Designing an antibody Fv against a bacterial Rho-binding antiterminator

The target is a bacterial Rho-binding antiterminator. The site spans a helix face and the neighbouring strands and loops, where charged side chains lie among hydrophobic ones. None of these antibodies has been made or assayed, so every structure and binding effect is a prediction.

Target sequence: MKPEADQAYIPISCSIHDELLAAVMAKEPCELDCLSESGTMTRICGRIVDVYSRVGAEYLQLEDGTTLRLDRLRKFNGKSVHPA

Starting Fv: VH: DVQLQESGPSLVKPSQTLSLTCSVTGDSITSQDWSWIRKFPGNRLEYMGYVSYRGYTYYNPSLKSRISITRDTSKNQYYLDLNSVTTEDTATYYCANRFGEYWGQGTLVTVSA VL: DIVLTQSPATLSVTPGNSVSLSCRASQSIAKSLHWYQQKSHESPRLLIKAADELESGIPSRFSGSGSGTDFTLSINSVETEDFGMYFCQQSLFKQHTFGGGTKLEIK

Predicted complex (target, then binder):
Amino acid sequence: MKPEADQAYIPISCSIHDELLAAVMAKEPCELDCLSESGTMTRICGRIVDVYSRVGAEYLQLEDGTTLRLDRLRKFNGKSVHPA
Amino acid sequence: DVQLQESGPSLVKPSQTLSLTCSVTGDSITSQDWSWIRKFPGNRLEYMGYVSYRGYTYYNPSLKSRISITRDTSKNQYYLDLNSVTTEDTATYYCANRFGEYWGQGTLVTVSA
Amino acid sequence: DIVLTQSPATLSVTPGNSVSLSCRASQSIAKSLHWYQQKSHESPRLLIKAADELESGIPSRFSGSGSGTDFTLSINSVETEDFGMYFCQQSLFKQHTFGGGTKLEIK
């Protein structure tokens, strides 16, 4: 069975989504480890103010206006988001 | 390709519940966050609230005790219920995705005895 | 929480002239400020997103600028179809607050 020719965005798990929403409510700074376009892990820190979906992809927004597409998120406060 | 269409009554009596439906085509309702916005006479816009792609809601604090936004993913529809209306709730009601890229045509709802 | 103050409330202009509309936020919203146009009997239309990004299908005579608390929508060489209401809206906070609007009318 070959993969689909058109890959859709793969949502994060419901468990991780709930943790992100809890972080929004807790109003505490978080550490986010993300893949860049080049495949390099980078760390972003800040308070998450929102988690939302737009045009088929999931995002979070930090207090400073930074947005992150959630399929690039690899760790949230040290916890793995996508299994290896 | 994404299209939104409001439906519901155009006249509601004071103290009743205003109930509207937004029908969404061209996208699954679970792929975005969806909102209700109203425009009062005098051209003032109010963001009423939204339902997230996973079913969580946000309500404008000025409406929190009276507003409910729900959805039915099997019908690809979402709904507004506004309780205990008064004449001050007379407005044109719009459904839109949360970030305002797609809007319905709007429906005027008059609250009058 | 967030208040968006638009000025002026009404702007009268002769077609062909250029105008600027102001939106000021009560606290920083970074670049999470969007501009909408609403003509009579139509739904709002998104013009500018994220302070300065022109939405697809919007004429290039529209542009936006600003960050933080002070934002501007500019219309270069106003055309007759541009008359109507203009609203700013913030999206950094979930309230998604609208400004009070600026009416652009023919002089």
């Amino acid at each position: 069975m070959k993969p689909e020719a058109d890959q859709a965005y793969i949502p994060i798990s419901c468990s991780i989504h709930d943790e992100l929403l809890a972080a929004v409510m807790a109003k505490e700074p978080c550490e986010l480890d993300c893949l860049s376009e080049s495949g390099t892990m980078t760390r972003i820190c800040g308070r998450i103010v929102d988690v939302y979906s737009r045009v088929g992809a999931e995002y979070l927004q930090l207090e400073d206006g930074t947005t992150l597409r959630l399929d690039r998120l690899r760790k949230f406060n040290g916890k793995s988001v996508h299994p290896a | 390709d994404v299209q939104l269409q409001e439906s519901g009554p155009s006249l509601v009596k004071p103290s009743q519940t205003l109930s509207l439906t937004c029908s969404v085509t061209g996208d699954s309702i679970t792929s975005q966050d969806w909102s209700w916005i109203r425009k009062f006479p005098g051209n003032r816009l109010e963001y009423m609230g939204y339902v997230s792609y996973r079913g969580y809601t946000y309500y404008n604090p000025s409406l929190k005790s009276r507003i409910s936004i729900t959805r039915d993913t099997s019908k690809n529809q979402y709904y507004l219920d506004l309780n205990s209306v008064t004449t001050e709730d007379t407005a044109t009601y719009y459904c839109a995705n949360r970030f305002g890229e797609y809007w319905g045509q709007g429906t005027l709802v008059t609250v009058s005895a | 929480d967030i208040v968006l103050t638009q000025s002026p409330a009404t702007l009268s202009v002769t077609p062909g002239n250029s105008v600027s509309l102001s939106c000021r936020a009560s606290q920083s919203i970074a670049k999470s400020l969007h501009w909408y146009q609403q003509k009579s009997h139509e739904s709002p239309r998104l013009l500018i997103k994220a302070a300065d990004e022109l939405e697809s299908g919007i004429p290039s005579r529209f542009s936006g600028s600003g960050s933080g608390t002070d934002f501007t929508l500019s219309i270069n060489s106003v055309e007759t179809e541009d008359f109507g209401m203009y609203f700013c809206q913030q999206s950094l906070f979930k309230q998604h607050t609208f400004g009070g609007g600026t009416k652009l009318e023919i002089k």

Numbering is sequential along each chain and follows no antibody scheme. Binder residues are marked heavy or light.

At the start, the heavy chain makes most of the contacts. Heavy R54, R98 and E101 form salt bridges with target E58, D50 and R54, respectively. Heavy D33, Y53 and F99 gather around target Y52, heavy Y56 lies against the helix, and light L92 rests on target Q61. Each mutant is built on and compared with the baseline, meaning the best design so far.

The first mutant is heavy Y56M/R98H/E101Q, and it is expected to be a much weaker binder. In the baseline, heavy Y56 lies against target H17 and L21 and hydrogen bonds to target D18. Methionine lacks its ring and hydroxyl, while histidine and glutamine largely remove the charges that pair with target D50 and R54. The mutant has no reliable modelled pose, so lost polar pairing is only a plausible cause, and no single change can be blamed.

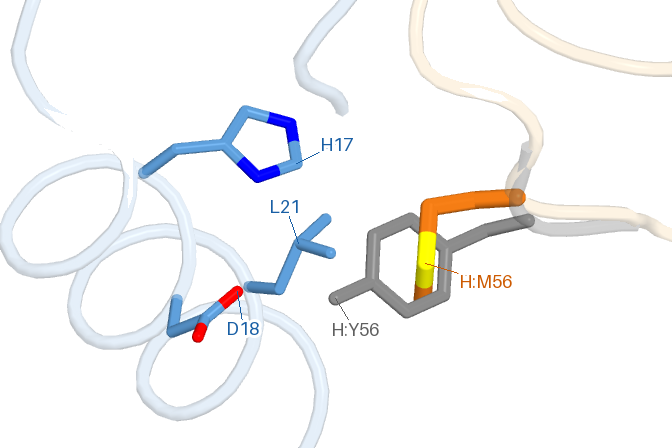
Heavy Y56M is overlaid on the baseline pose, with the old side chain gray, the new one orange and target H17, D18 and L21 blue. Only one of the repeated predictions is pictured each time, with dashes for its possible hydrogen bonds; the text counts only contacts that most of the models share.

With heavy R98V/F99W, predicted binding is far weaker. Valine cannot reproduce the salt bridge to target D50, and tryptophan needs more room than the phenylalanine that sits against target Y52 and R54. Either could matter, but the complex is too uncertain to show where the new side chains go.

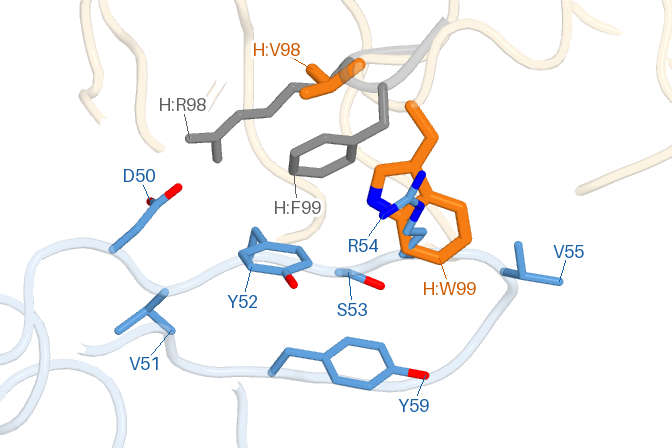
Heavy R98V/F99W is placed on the baseline pose near target D50, Y52 and R54.

Heavy R98L/E101H has a strongly negative predicted effect. The original CDR-H3 residues pair with target D50 and R54, whereas leucine is uncharged and histidine mostly so. No dependable pose emerges, though the chemistry suggests that this stretch of the target needs complementary charges.

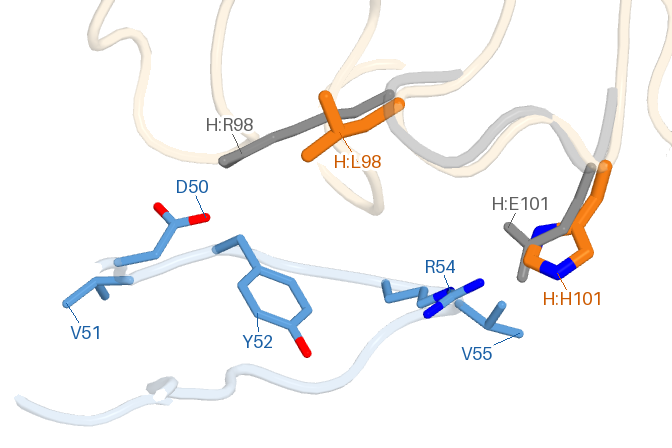
Heavy R98L/E101H is superimposed on the baseline pose beside target D50, Y52, R54 and V55.

For heavy S31R/Q32D/Y53W, the modelled interface improves greatly. Heavy R31 keeps the backbone hydrogen bond to target G56 and now packs against it, but drops the bond to target S53. Heavy D32, like the glutamine before it, only grazes the target. Heavy W53 gives up tyrosine's contact with target Y52 and hydrogen bond to target E58, and spreads across target Y9, S53, G56, A57 and E58. Nearby, heavy D33 gains packing and hydrogen bonds with target S53, while heavy Y56 loses its bond to target D18. A closer fit along the strand and loop may explain the gain, though the changes cannot be credited separately. All three enter the baseline.

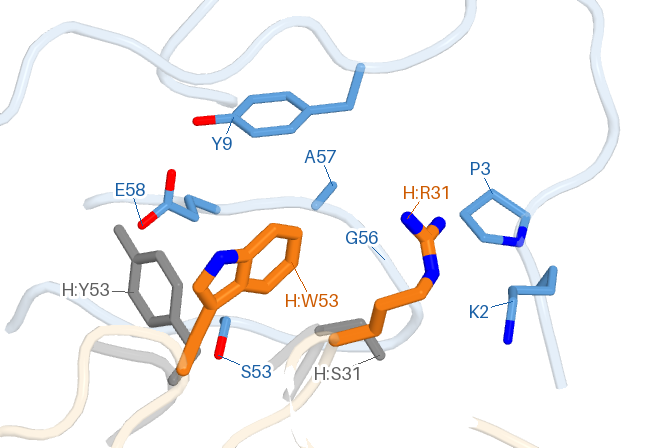
Heavy S31R and Y53W appear with target Y9, S53, G56, A57 and E58.

Heavy R54K is expected to hurt a great deal. The arginine hydrogen bonds to the backbone of target I12, lies against target H17 and E58, and forms a salt bridge with the latter. Lysine pairs with target D18 instead, and the CDR-H1 hydrogen bonds around target S53 rearrange. Positive charge alone seems insufficient, probably because arginine's flat guanidinium group can pack and donate hydrogen bonds in several directions at once.

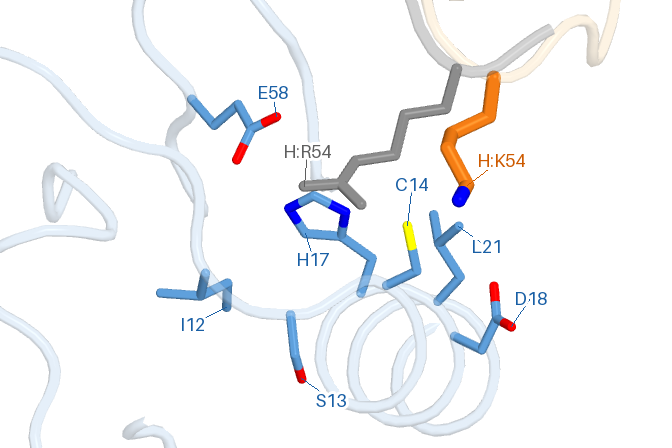
Heavy R54K is shown among target I12, H17, D18 and E58.

The next mutant, heavy R98F, is expected to be a much weaker binder. Phenylalanine offers target D50 no salt bridge, and the Fv can no longer be placed with confidence. Because this change stands alone, it shows the importance of heavy R98 more directly than the earlier combinations, whose results its loss might be enough to explain.

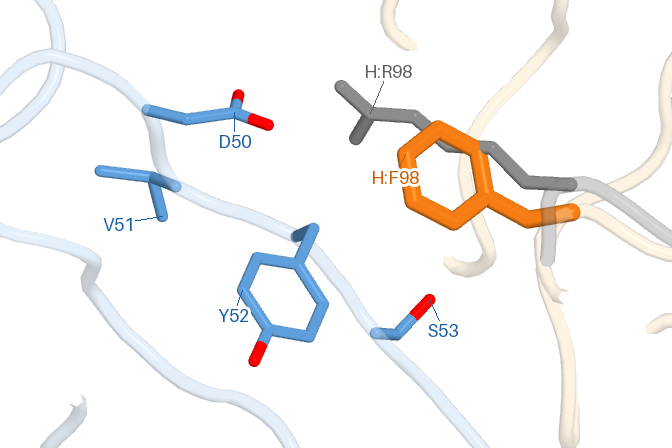
Heavy R98F is overlaid on the baseline pose next to target D50, V51, Y52 and S53.

With light L92Y, the modelled interface deteriorates. Leucine nestles against target V49, Q61 and E63, and its backbone hydrogen bonds to target Q61. Tyrosine trades these for a hydrogen bond to the backbone of target E63, and light S91 also loses its bond to target Q61. Heavy chain contacts shift, with both gains and losses. The larger ring probably fits this patch less well.

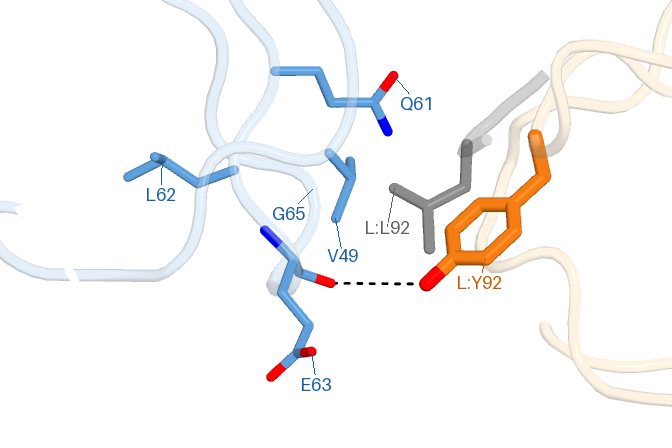
Light L92Y is shown against target V49, Q61 and E63.

For light K94R, predicted binding is stronger. Lysine only brushes target V24, M25, V49 and D50, while arginine settles against target V24 and D50. No salt bridge appears, so the likely benefit is the broader packing surface of arginine. Light R94 joins the baseline.

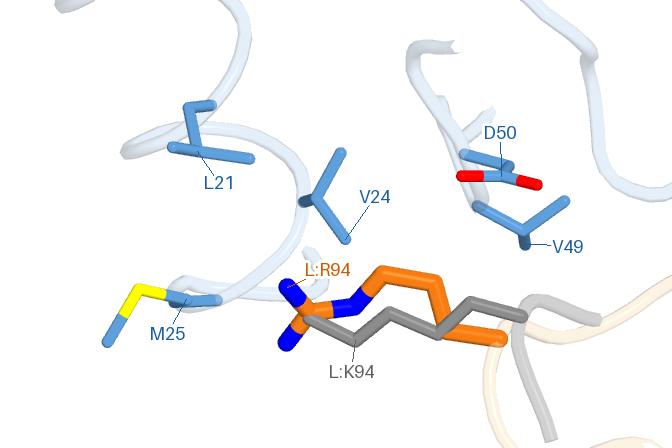
Light K94R appears beside target V24, M25, V49 and D50.

The predicted effect of heavy D32E/D33N/E101K is strongly negative. In the baseline, heavy D32 makes little contact, heavy D33 packs and hydrogen bonds with target S53, and heavy E101 pairs with target R54. Lysine would confront that arginine with a like charge, and asparagine could disturb the bonding to the serine. Without a trustworthy pose, both remain inferences.

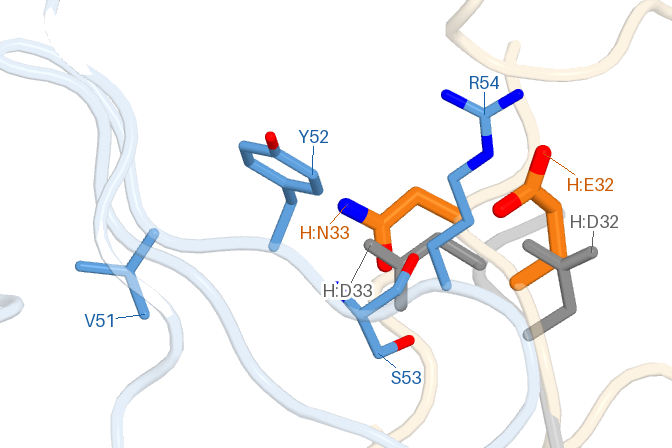
Heavy D32E and D33N are drawn with target V51, Y52, S53 and R54.

Heavy W53N with light D52S is expected to help. Tryptophan's broad coverage of target S53, G56, A57 and E58 gives way to a compact asparagine that still touches target S53 and hydrogen bonds to target E58. Light position 52 has no persistent contact before or after. The new hydrogen bond is a reasonable explanation, but an indirect effect of removing the light chain charge cannot be excluded. Both changes are carried forward.

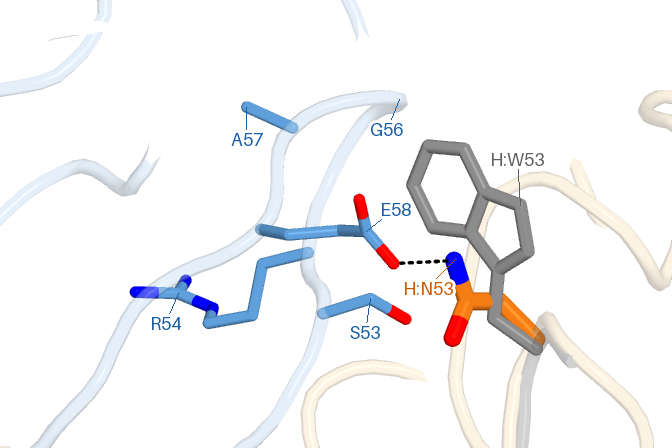
Heavy W53N is shown with target S53, G56, A57 and E58.

Heavy R54L makes predicted binding much weaker. Leucine retains the contact with target H17 but loses the hydrogen bond to the target I12 backbone and the salt bridge to target E58. Taken with the lysine mutant, this suggests that neither packing nor charge alone can replace this arginine.

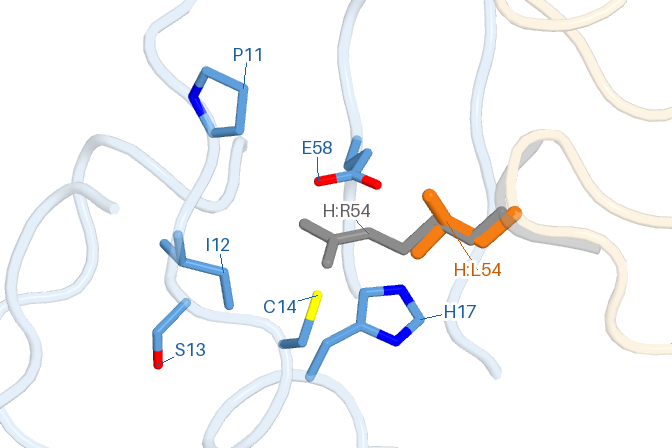
Heavy R54L is drawn near target I12, H17 and E58.

Heavy Y56R leaves predicted binding about the same. In this baseline, tyrosine contacts target H17 and L21 and again hydrogen bonds to target D18. Arginine forms a salt bridge with that aspartate and stays against target L21, but gives up target H17. The exchange appears roughly even, and the baseline keeps tyrosine.

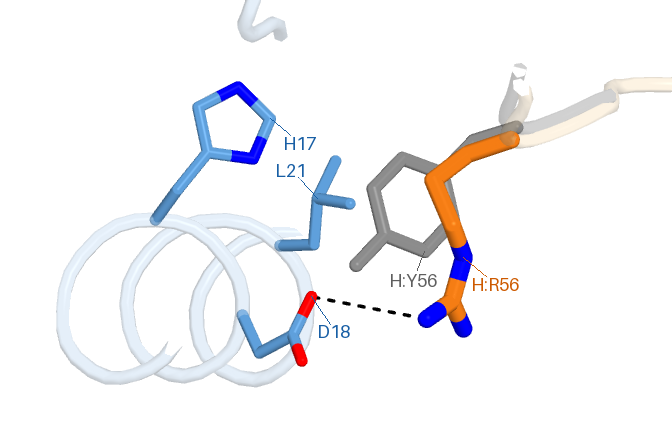
Heavy Y56R is shown alongside target H17, D18 and L21.

With heavy F99R and light L92M/F93E, the modelled interface deteriorates sharply. Heavy R99 still lies against target Y52 and R54, but brings a positive charge close to the latter. Light M92 holds on to target V49 and E63 while losing target Q61, and light E93 loses phenylalanine's contact with target V49. Light S91 and R94 lose their contacts too, and new hydrogen bonds from heavy R98 and light S32 do not compensate. Repulsion and a loosened CDR-L3 may both contribute.

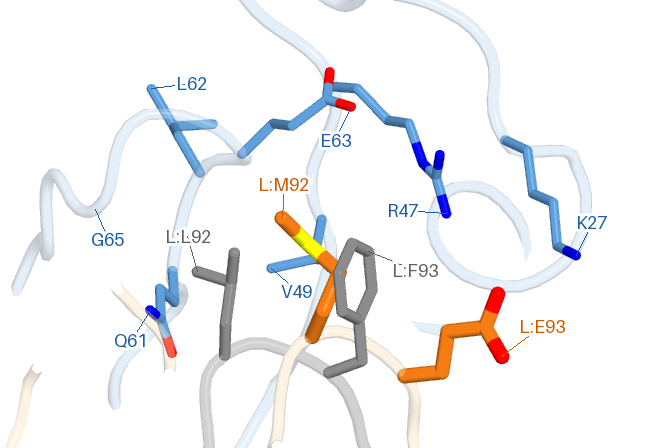
Light L92M/F93E appears with target R47, V49, Q61 and E63.

Heavy N53Y with light I29V is expected to be a weaker binder. Tyrosine hardly reaches target S53 and lacks asparagine's hydrogen bond to target E58, although heavy R54 gains packing there. Light position 29 has no lasting contact in either form. The lost bond may be responsible, but tyrosine does make it in the starting design, so its fit seems to depend on the surrounding residues.

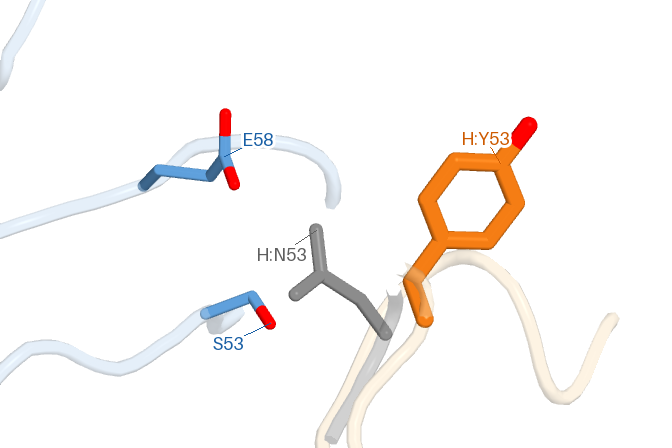
Heavy N53Y is drawn beside target S53 and E58.

The predicted effect of light E53D is essentially neutral. Neither side chain engages the target consistently, and the charge is preserved, so there is probably little to gain or lose. The baseline stays as it is.

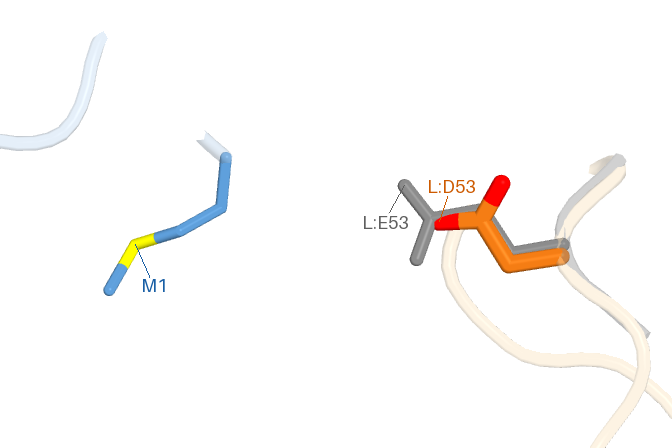
Light E53D is shown with target M1.

Heavy R54I/F99Y is expected to hurt badly. Like leucine, isoleucine touches target H17 but cannot bond to target I12 or E58. Heavy Y99 preserves phenylalanine's contacts with target Y52 and R54. The missing arginine is the likelier cause, although the tyrosine is never tried alone.

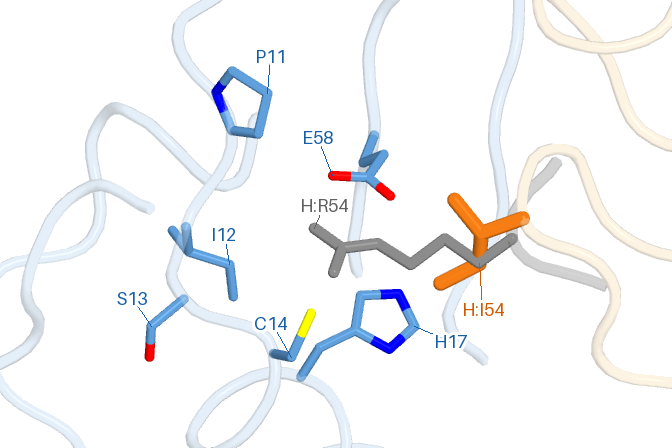
Heavy R54I appears among target I12, H17 and E58.

With light L92D, predicted binding is far weaker. Aspartate merely skims target V49, losing leucine's packing on target V49, Q61 and E63 and the backbone bond to target Q61. Light S91 also releases target Q61, and light R94 comes away from target V24 and D50. A short, charged side chain probably suits this patch poorly, especially near the acidic target E63.

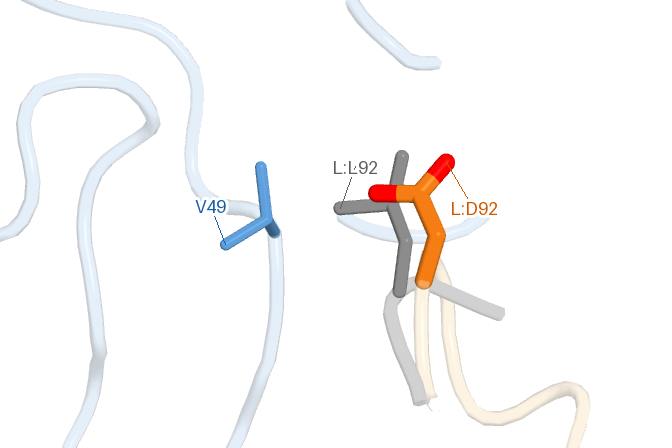
Light L92D is shown near target V49, with the baseline binder overlaid on the mutant's pose.

The best design is therefore the baseline established by heavy W53N with light D52S. It differs from the start by heavy S31R/Q32D/Y53N and light D52S/K94R, has a confidently modelled interface, and is expected to be a much stronger binder.

Final Fv: VH: DVQLQESGPSLVKPSQTLSLTCSVTGDSITRDDWSWIRKFPGNRLEYMGYVSNRGYTYYNPSLKSRISITRDTSKNQYYLDLNSVTTEDTATYYCANRFGEYWGQGTLVTVSA VL: DIVLTQSPATLSVTPGNSVSLSCRASQSIAKSLHWYQQKSHESPRLLIKAASELESGIPSRFSGSGSGTDFTLSINSVETEDFGMYFCQQSLFRQHTFGGGTKLEIK

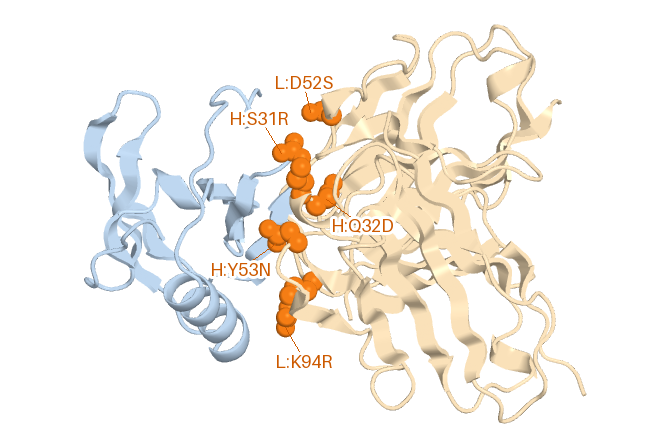
The final complex has the target in pale blue, the binder in pale orange and the side chains that differ from the start as orange spheres.

For this target, the predictions most clearly favor arginine at heavy 54, linking target I12, H17 and E58, and arginine at heavy 98, facing target D50. They also favor leucine at light 92 against target V49, Q61 and E63, and arginine over lysine at light 94. Heavy 56 accepts tyrosine or arginine, each pairing a polar contact to target D18 with packing on target L21.

The evidence elsewhere comes from combined changes and is less certain. It supports a compact hydrogen-bonding asparagine at heavy 53, heavy R31 and D33 along target G56 and S53, heavy F99 and E101 around target R54, and light F93 on target V49. The predictions argue against replacing either key heavy chain arginine, even with lysine at heavy 54, against tyrosine or aspartate at light 92, and, more tentatively, against adding positive charge beside target R54.